Interviewer: An aspartate on a helix of our target, a DUF3892 domain-containing protein from Bacilli, faces a loop of the starting nanobody.

The target sequence is: MIYADKITFNRGDEKRLETIVRIHLFSTSGEGISGWYYKEDINEWLHENSYKIVVYIDPYPELIPVDGDNVKYVRSSKDDTEEDNLLKLDTYYEKQ

The nanobody starts as: EVQLVESGGGLVQAGGSLRLSCAASGFIFGIKADGWYRQAPGKQRVVVASIFRAGSTYYPDSVKGRFTISRDNAKNTVYLQMNSLKPEDTAVYYCAKAYDFFFEEVHWGQGTQVTVSS

In silico complex, binder last:
């Protein structure tokens, strides 16, 4: 199982799904995955791989690729709340 | 037909640096990731760096902070900058171009020897 547990933004951007820069992933196996990945690479992975990635917040919603007009990004599957669980993850800022 | 050729290996003292290059003789369509692997005598070939299409990188803890993968698309070349080398980094280093994100279907290079003396 691959988990997303942290996100980054650029300083000064509004905090939205589309403005996430990188997402930190880890695997329960620990091999070859652990690290920070640009949302665009994750978007491509989700389109082309059978593996699923889940948000590391109960109820562990699945990441879903979103292909916007000018940006490729990801969202989590909806639960009973209005806020996307991906935005609830621990937040960091990209180095200037 | 397309061949990957590593260069830049050699003998270096501990604490030193090397820069490996991987040049492809032509374009390979469908590549999702580039990587560097190493194989010490009697050991399995293991990843030391990966780079993906939007620029994400992966490094195992044993080399994180010391090794940097980079790509020059204009030269069709992938690099591995290796700093603060240790004797345990001694291995044959292979570049890899993968059709998938988990390096299951891969074009391999011929390999270049890196030897780090104490």

Numbering is sequential along each chain, with no antibody scheme. How do they meet?

Designer: That aspartate, Asp41, hydrogen-bonds to the binder's CDR2 loop. CDR1 reaches the target's Glu44 and Glu48, while CDR3 lies against its Ile33, Trp45 and Tyr51. All structures and binding changes here come from computed predictions, not laboratory measurements.

Interviewer: The first step is Ala54→Asn in the binder's CDR2. What happens?

Designer: It ranks far worse. Alanine rests against target Glu40 and Asp41, and its backbone hydrogen-bonds to Asp41. With asparagine, the binder cannot be placed reliably, which suggests there is little room beyond a methyl group.

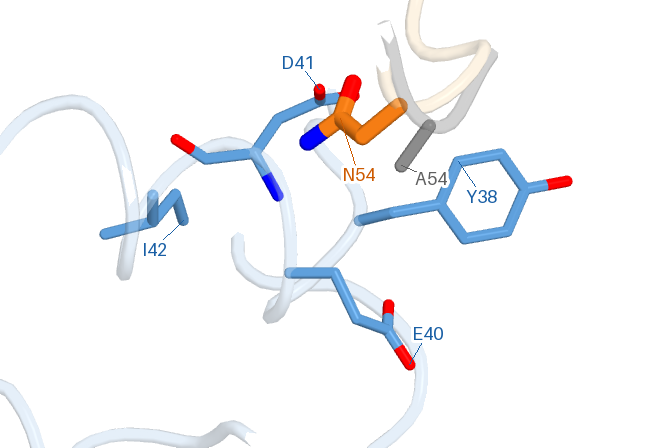
Ala54→Asn overlaid on the earlier pose near target Glu40 and Asp41, with the old side chain gray, the new one orange and target residues blue. Here and below, any dashes link polar atoms that lie close in one sampled model; some don't hold up in repeat predictions, and the text doesn't count them.

Interviewer: What about Phe101→Met in CDR3?

Designer: The modelled interface improves, and this becomes the working design. Phenylalanine touched target Glu44 and Trp45, whereas methionine contacts Ile33, Trp45 and Tyr51. A flexible chain may fit that hydrophobic patch better, even though binder Phe102 loses Ile33 and binder Lys32 trades its Glu44 salt bridge for simple packing.

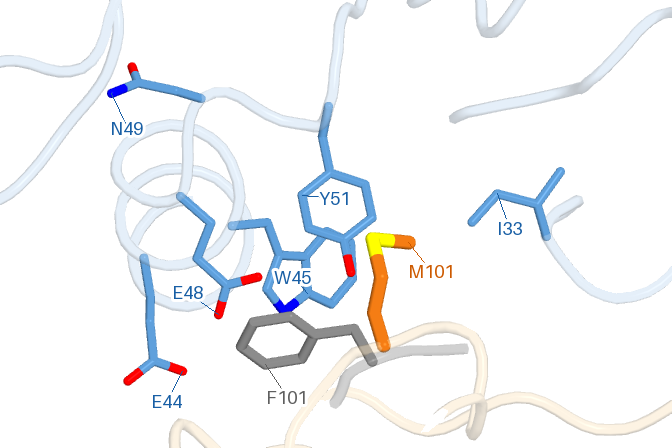
Phe101→Met beside target Ile33, Trp45 and Tyr51.

Interviewer: And Ser56→Arg in CDR2?

Designer: It is predicted to be very harmful. Serine sits against target Tyr37, hydrogen-bonds to the Tyr38 backbone, and holds Asp41 through both its hydroxyl and its backbone. Arginine yields no trustworthy complex, probably because it is too long to reproduce those close bonds.

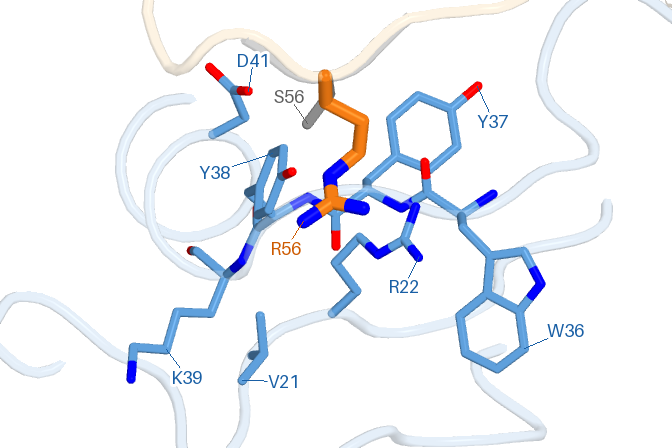
Ser56→Arg overlaid on the earlier pose near target Tyr37, Tyr38 and Asp41.

Interviewer: How does Arg53→Asn fare in the same loop?

Designer: It ranks better and is carried forward. The backbone bond to target Asp41 stays, while the salt bridge to Glu44 gives way to a hydrogen bond and packing. Binder Phe102 also regains target Ile33. A compact polar fit may matter more here than opposite charge.

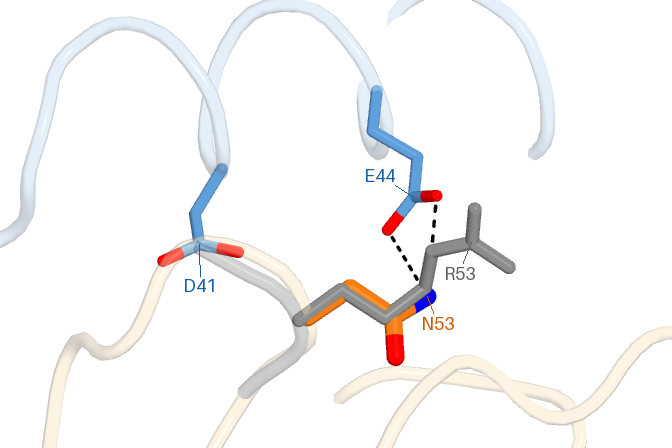
Arg53→Asn with target Asp41 and Glu44.

Interviewer: What does Ser56→Gly do?

Designer: The modelled interface deteriorates sharply, and no dependable arrangement emerges. Glycine removes the hydroxyl that bonded to the target around Tyr38 and Asp41, and it may loosen the loop. Being small is apparently not enough at this position.

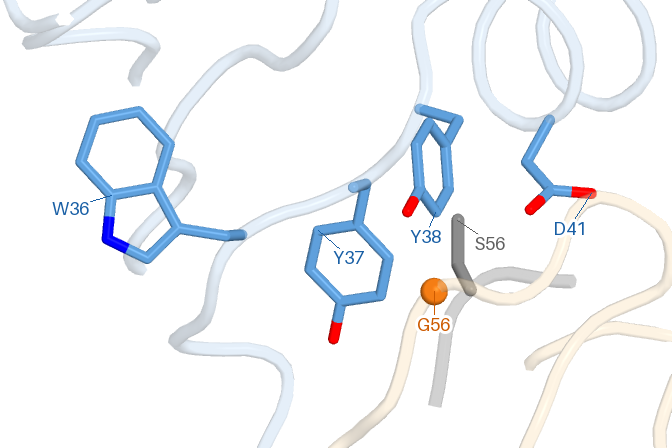
Ser56→Gly with target Tyr37, Tyr38 and Asp41.

Interviewer: And Phe102→Ile in CDR3?

Designer: It is far inferior by the score. The ring lay against target Ile2, Ile33 and Tyr51, but isoleucine only grazes Tyr51. Binder Met101 also loses Ile33, and new contacts with target Glu44 do not compensate. The patch seems to need the ring's reach and flat face.

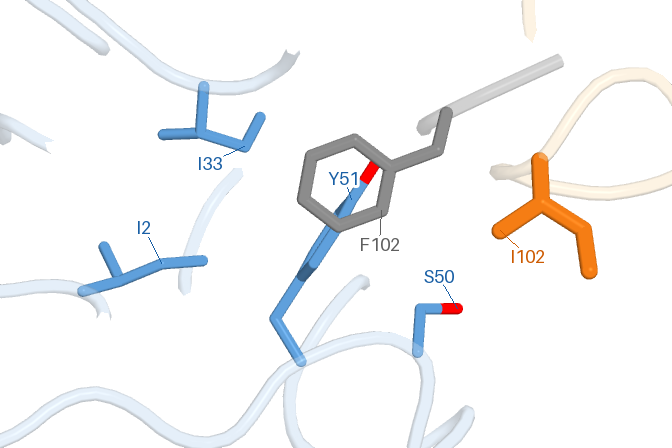
Phe102→Ile near target Ile2, Ile33 and Tyr51.

Interviewer: What comes of Lys32→Arg in CDR1?

Designer: It ranks about the same, so lysine stays. Both side chains lie along target Glu44 and Glu48, and arginine adds a salt bridge to Glu48. Either long, positive residue appears to suit this acidic stretch.

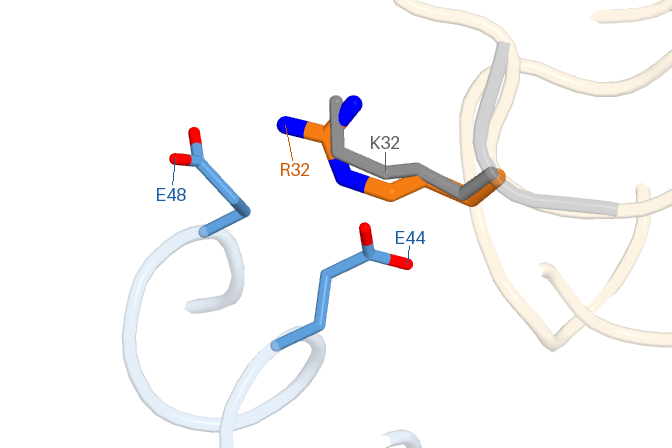
Lys32→Arg facing target Glu44 and Glu48.

Interviewer: How about Glu105→Arg/Val106→Ala in CDR3?

Designer: The pair is superior by the score and joins the working design. Neither position touches the target consistently, before or after, so contacts do not explain the gain. A more positive binder might suit this acidic site, or the loop might settle differently, but neither substitution can be credited alone.

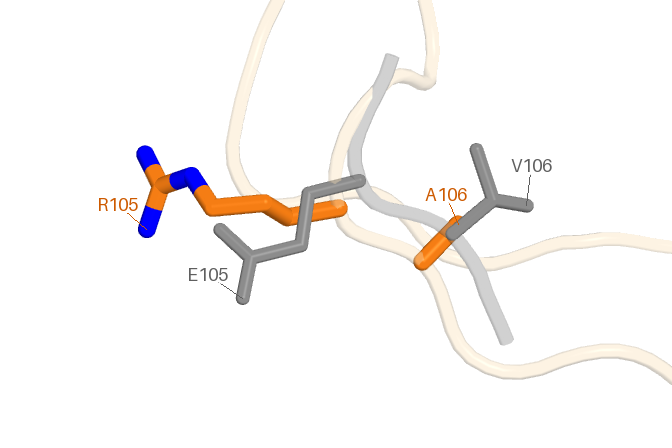
Glu105→Arg/Val106→Ala, with no target residue close enough to draw.

Interviewer: And Ala54→Thr/Gly55→Arg in CDR2?

Designer: Together they are expected to reduce affinity greatly. In the working design, both backbones hydrogen-bond to target Asp41, whereas the variant has no convincing placement. Added bulk may crowd the turn around the aspartate, though the two effects cannot be separated.

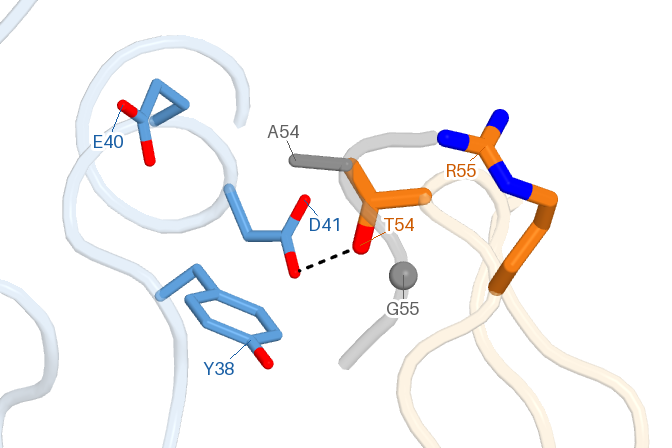
Ala54→Thr/Gly55→Arg near target Tyr38, Glu40 and Asp41.

Interviewer: What happens with Lys32→Tyr/Ser56→Trp?

Designer: That step ranks far worse, with the binder's position left uncertain. It removes both the lysine's charge, which by now pairs with target Glu48, and the serine's hydroxyl beside Asp41. The earlier serine substitutions make tryptophan a plausible cause, but tyrosine may contribute.

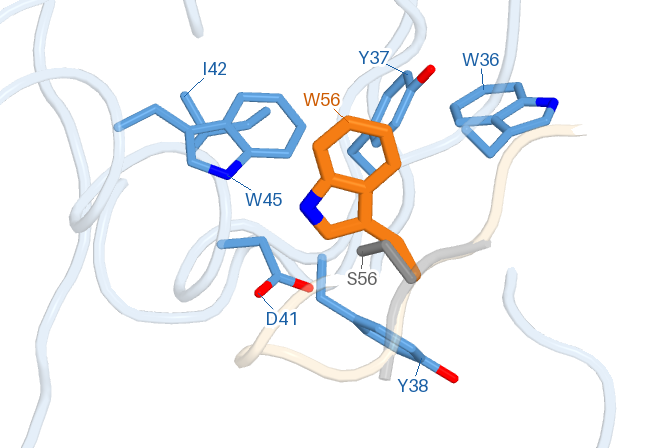
Ser56→Trp overlaid on the earlier pose near target Tyr37, Tyr38 and Asp41.

Interviewer: What about Asn53→Arg, restoring the starting residue?

Designer: The modelled interface deteriorates greatly. Arginine keeps the backbone bond to target Asp41 and recovers the Glu44 salt bridge, but gives up asparagine's hydrogen bond and packing there. The comparison thus favors asparagine in both directions.

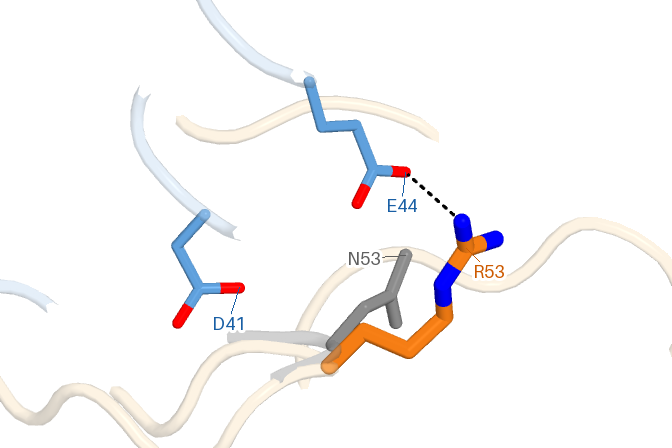
Asn53→Arg with target Asp41 and Glu44.

Interviewer: And Asn53→Tyr?

Designer: By the score, it is much inferior. Tyrosine retains only the backbone bond to target Asp41, and a new salt bridge from binder Lys32 to target Glu44 does not make up the difference. The ring probably cannot place its polar group where the short amide met Glu44.

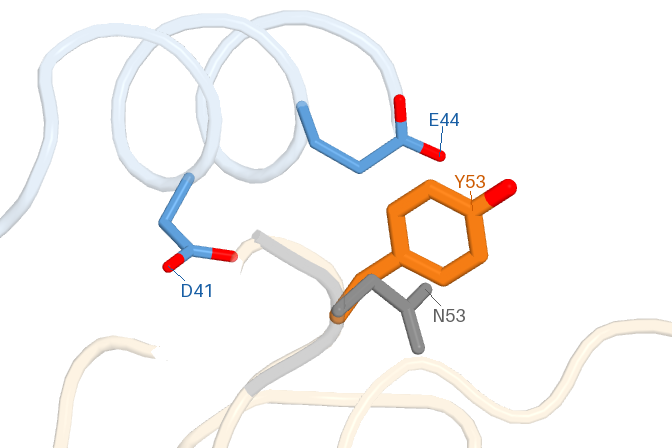
Asn53→Tyr with target Asp41 and Glu44.

Interviewer: How does Phe29→Ser in CDR1 fare?

Designer: It is predicted to be harmless, but brings no gain and is not kept. Neither residue makes lasting contact with the target, which may be why so large a change in size passes unnoticed.

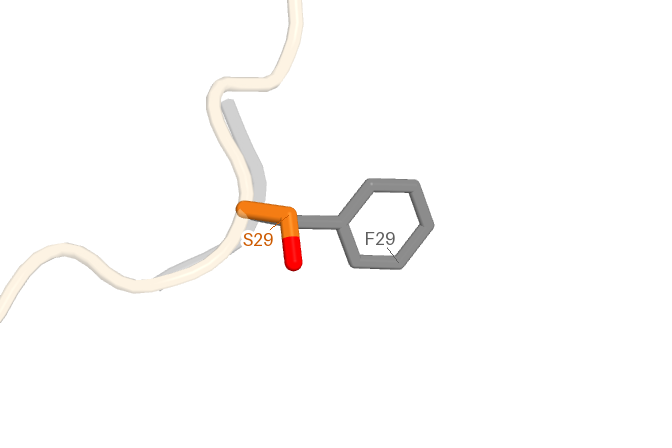
Phe29→Ser, with no target residue close enough to draw.

Interviewer: What does Ala54→Lys do?

Designer: It ranks far worse. Lysine lies against target Tyr38 and gives up alanine's contacts with Glu40 and Asp41, while binder Gly55 loses its backbone bond to Asp41. Despite the nearby acids, no salt bridge forms, and the long chain seems to displace the turn.

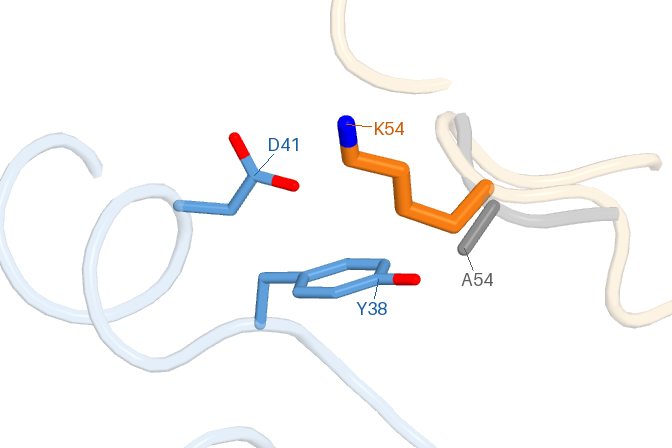
Ala54→Lys near target Tyr38 and Asp41, with the old binder overlaid on the new pose.

Interviewer: And Asp100→Trp in CDR3?

Designer: It is inferior by the score, though less severely. Aspartate only brushed target Tyr51, whereas tryptophan rests on Trp45 and Tyr51, and binder Phe102 picks up target Glu31. These added contacts do not explain the decline, but they show that touching more surface need not improve a prediction.

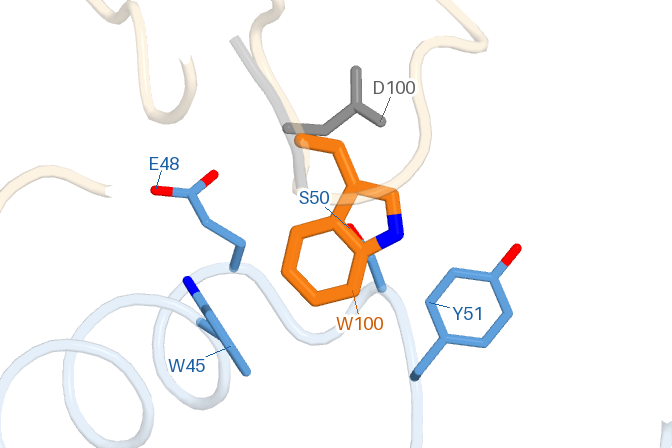
Asp100→Trp beside target Trp45 and Tyr51.

Interviewer: What about Gly55→His in CDR2?

Designer: A large reduction in affinity is expected. Glycine offers a backbone hydrogen bond to target Asp41, and with histidine no reliable complex is found. Glycine can adopt backbone angles that other residues resist, and this turn may depend on that.

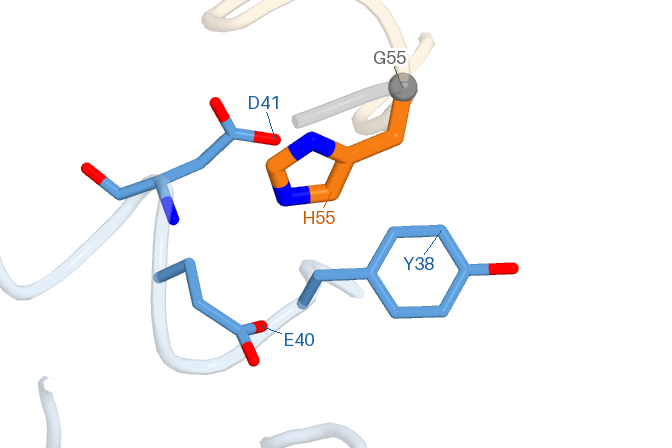
Gly55→His overlaid on the earlier pose near target Tyr38, Glu40 and Asp41.

Interviewer: What comes of Phe52→Val in that loop?

Designer: It is predicted to be very harmful. Phenylalanine spans target Tyr37, Asp41 and Trp45, while valine leaves the binding arrangement unresolved. Although hydrophobic, valine is probably too short to bridge those aromatic residues.

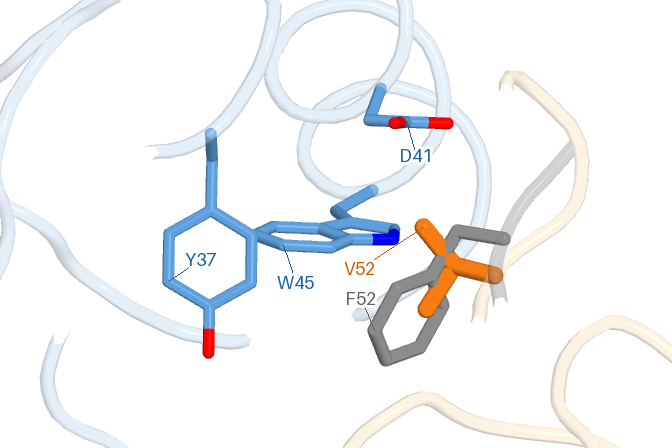
Phe52→Val with target Tyr37, Asp41 and Trp45.

Interviewer: How about Asn53→Arg/Phe102→Tyr?

Designer: This pair ranks far worse. Arginine swaps the hydrogen bond to target Glu44 for a salt bridge, and tyrosine keeps target Tyr51 while adding a hydrogen bond to Glu31. Binder Gly55 loses its bond to target Asp41. Arginine alone was already very unfavorable, so tyrosine's own effect is unknown.

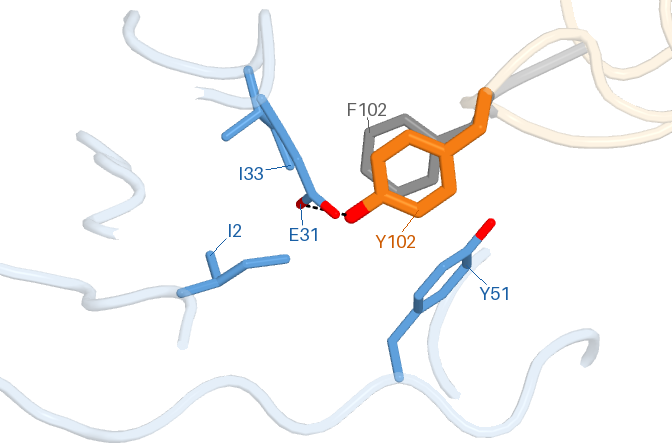
Phe102→Tyr near target Glu31, Ile33 and Tyr51.

Interviewer: And Phe52→Met/Ser56→Thr?

Designer: The modelled interface deteriorates severely, leaving no credible placement. Methionine removes the ring that met target Tyr37 and Trp45, while threonine keeps a hydroxyl but adds a methyl group near Asp41. Either could disturb a close fit, and this step cannot tell us which.

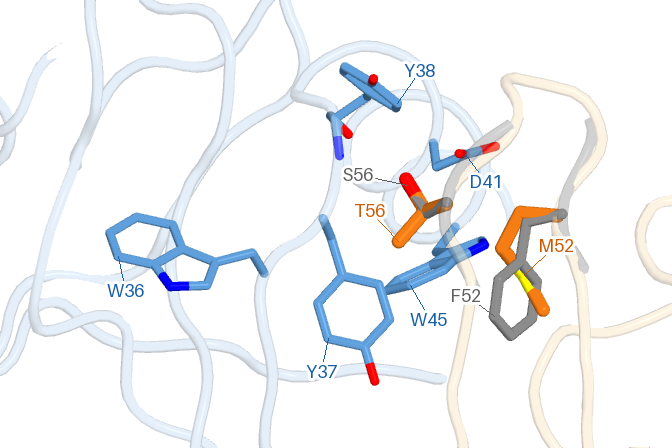
Phe52→Met/Ser56→Thr overlaid on the earlier pose near target Tyr37, Asp41 and Trp45.

Interviewer: Which design comes out best overall?

Designer: The one carrying Arg53→Asn/Phe101→Met/Glu105→Arg/Val106→Ala. It ranks far better than the start, and its interface is predicted with confidence.

Its sequence is: EVQLVESGGGLVQAGGSLRLSCAASGFIFGIKADGWYRQAPGKQRVVVASIFNAGSTYYPDSVKGRFTISRDNAKNTVYLQMNSLKPEDTAVYYCAKAYDMFFERAHWGQGTQVTVSS

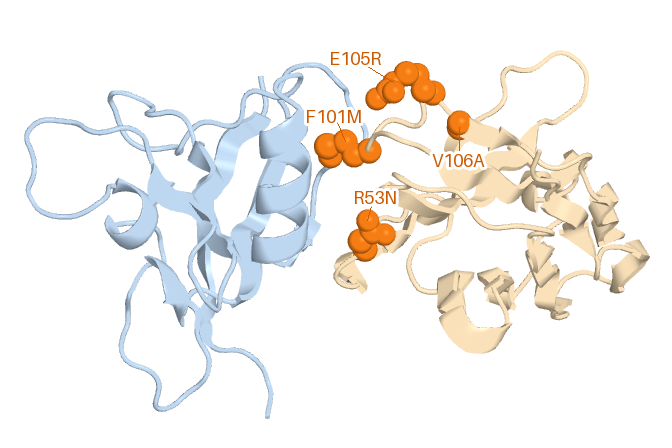
The final complex, with the target pale blue, the binder pale orange and side chains that differ from the start as orange spheres.

Interviewer: So what does this target want from a binder?

Designer: The predictions favor a compact CDR2 turn whose backbone, from positions 53 to 56, hydrogen-bonds to target Asp41. That means a small alanine at 54, glycine at 55 and serine's hydroxyl at 56. Alongside them, they favor an aromatic ring at binder position 52 against target Tyr37 and Trp45, and a short amide at 53 for target Glu44.

In CDR3, they favor flexible Met101 on the target's Ile33, Trp45 and Tyr51, with the binder's Phe102 ring beside it. Lysine or arginine serves at binder position 32, facing the target's glutamates, and the binder's Arg105 and Ala106 are favored as a pair without steady contact.

They argue against enlarging binder positions 54 to 56, removing the serine hydroxyl, replacing the rings at 52 or 102 with branched aliphatic chains, or putting tryptophan at 100. And although the site is acidic, they favor close-fitting neutral residues over long positive ones in the CDR2 turn.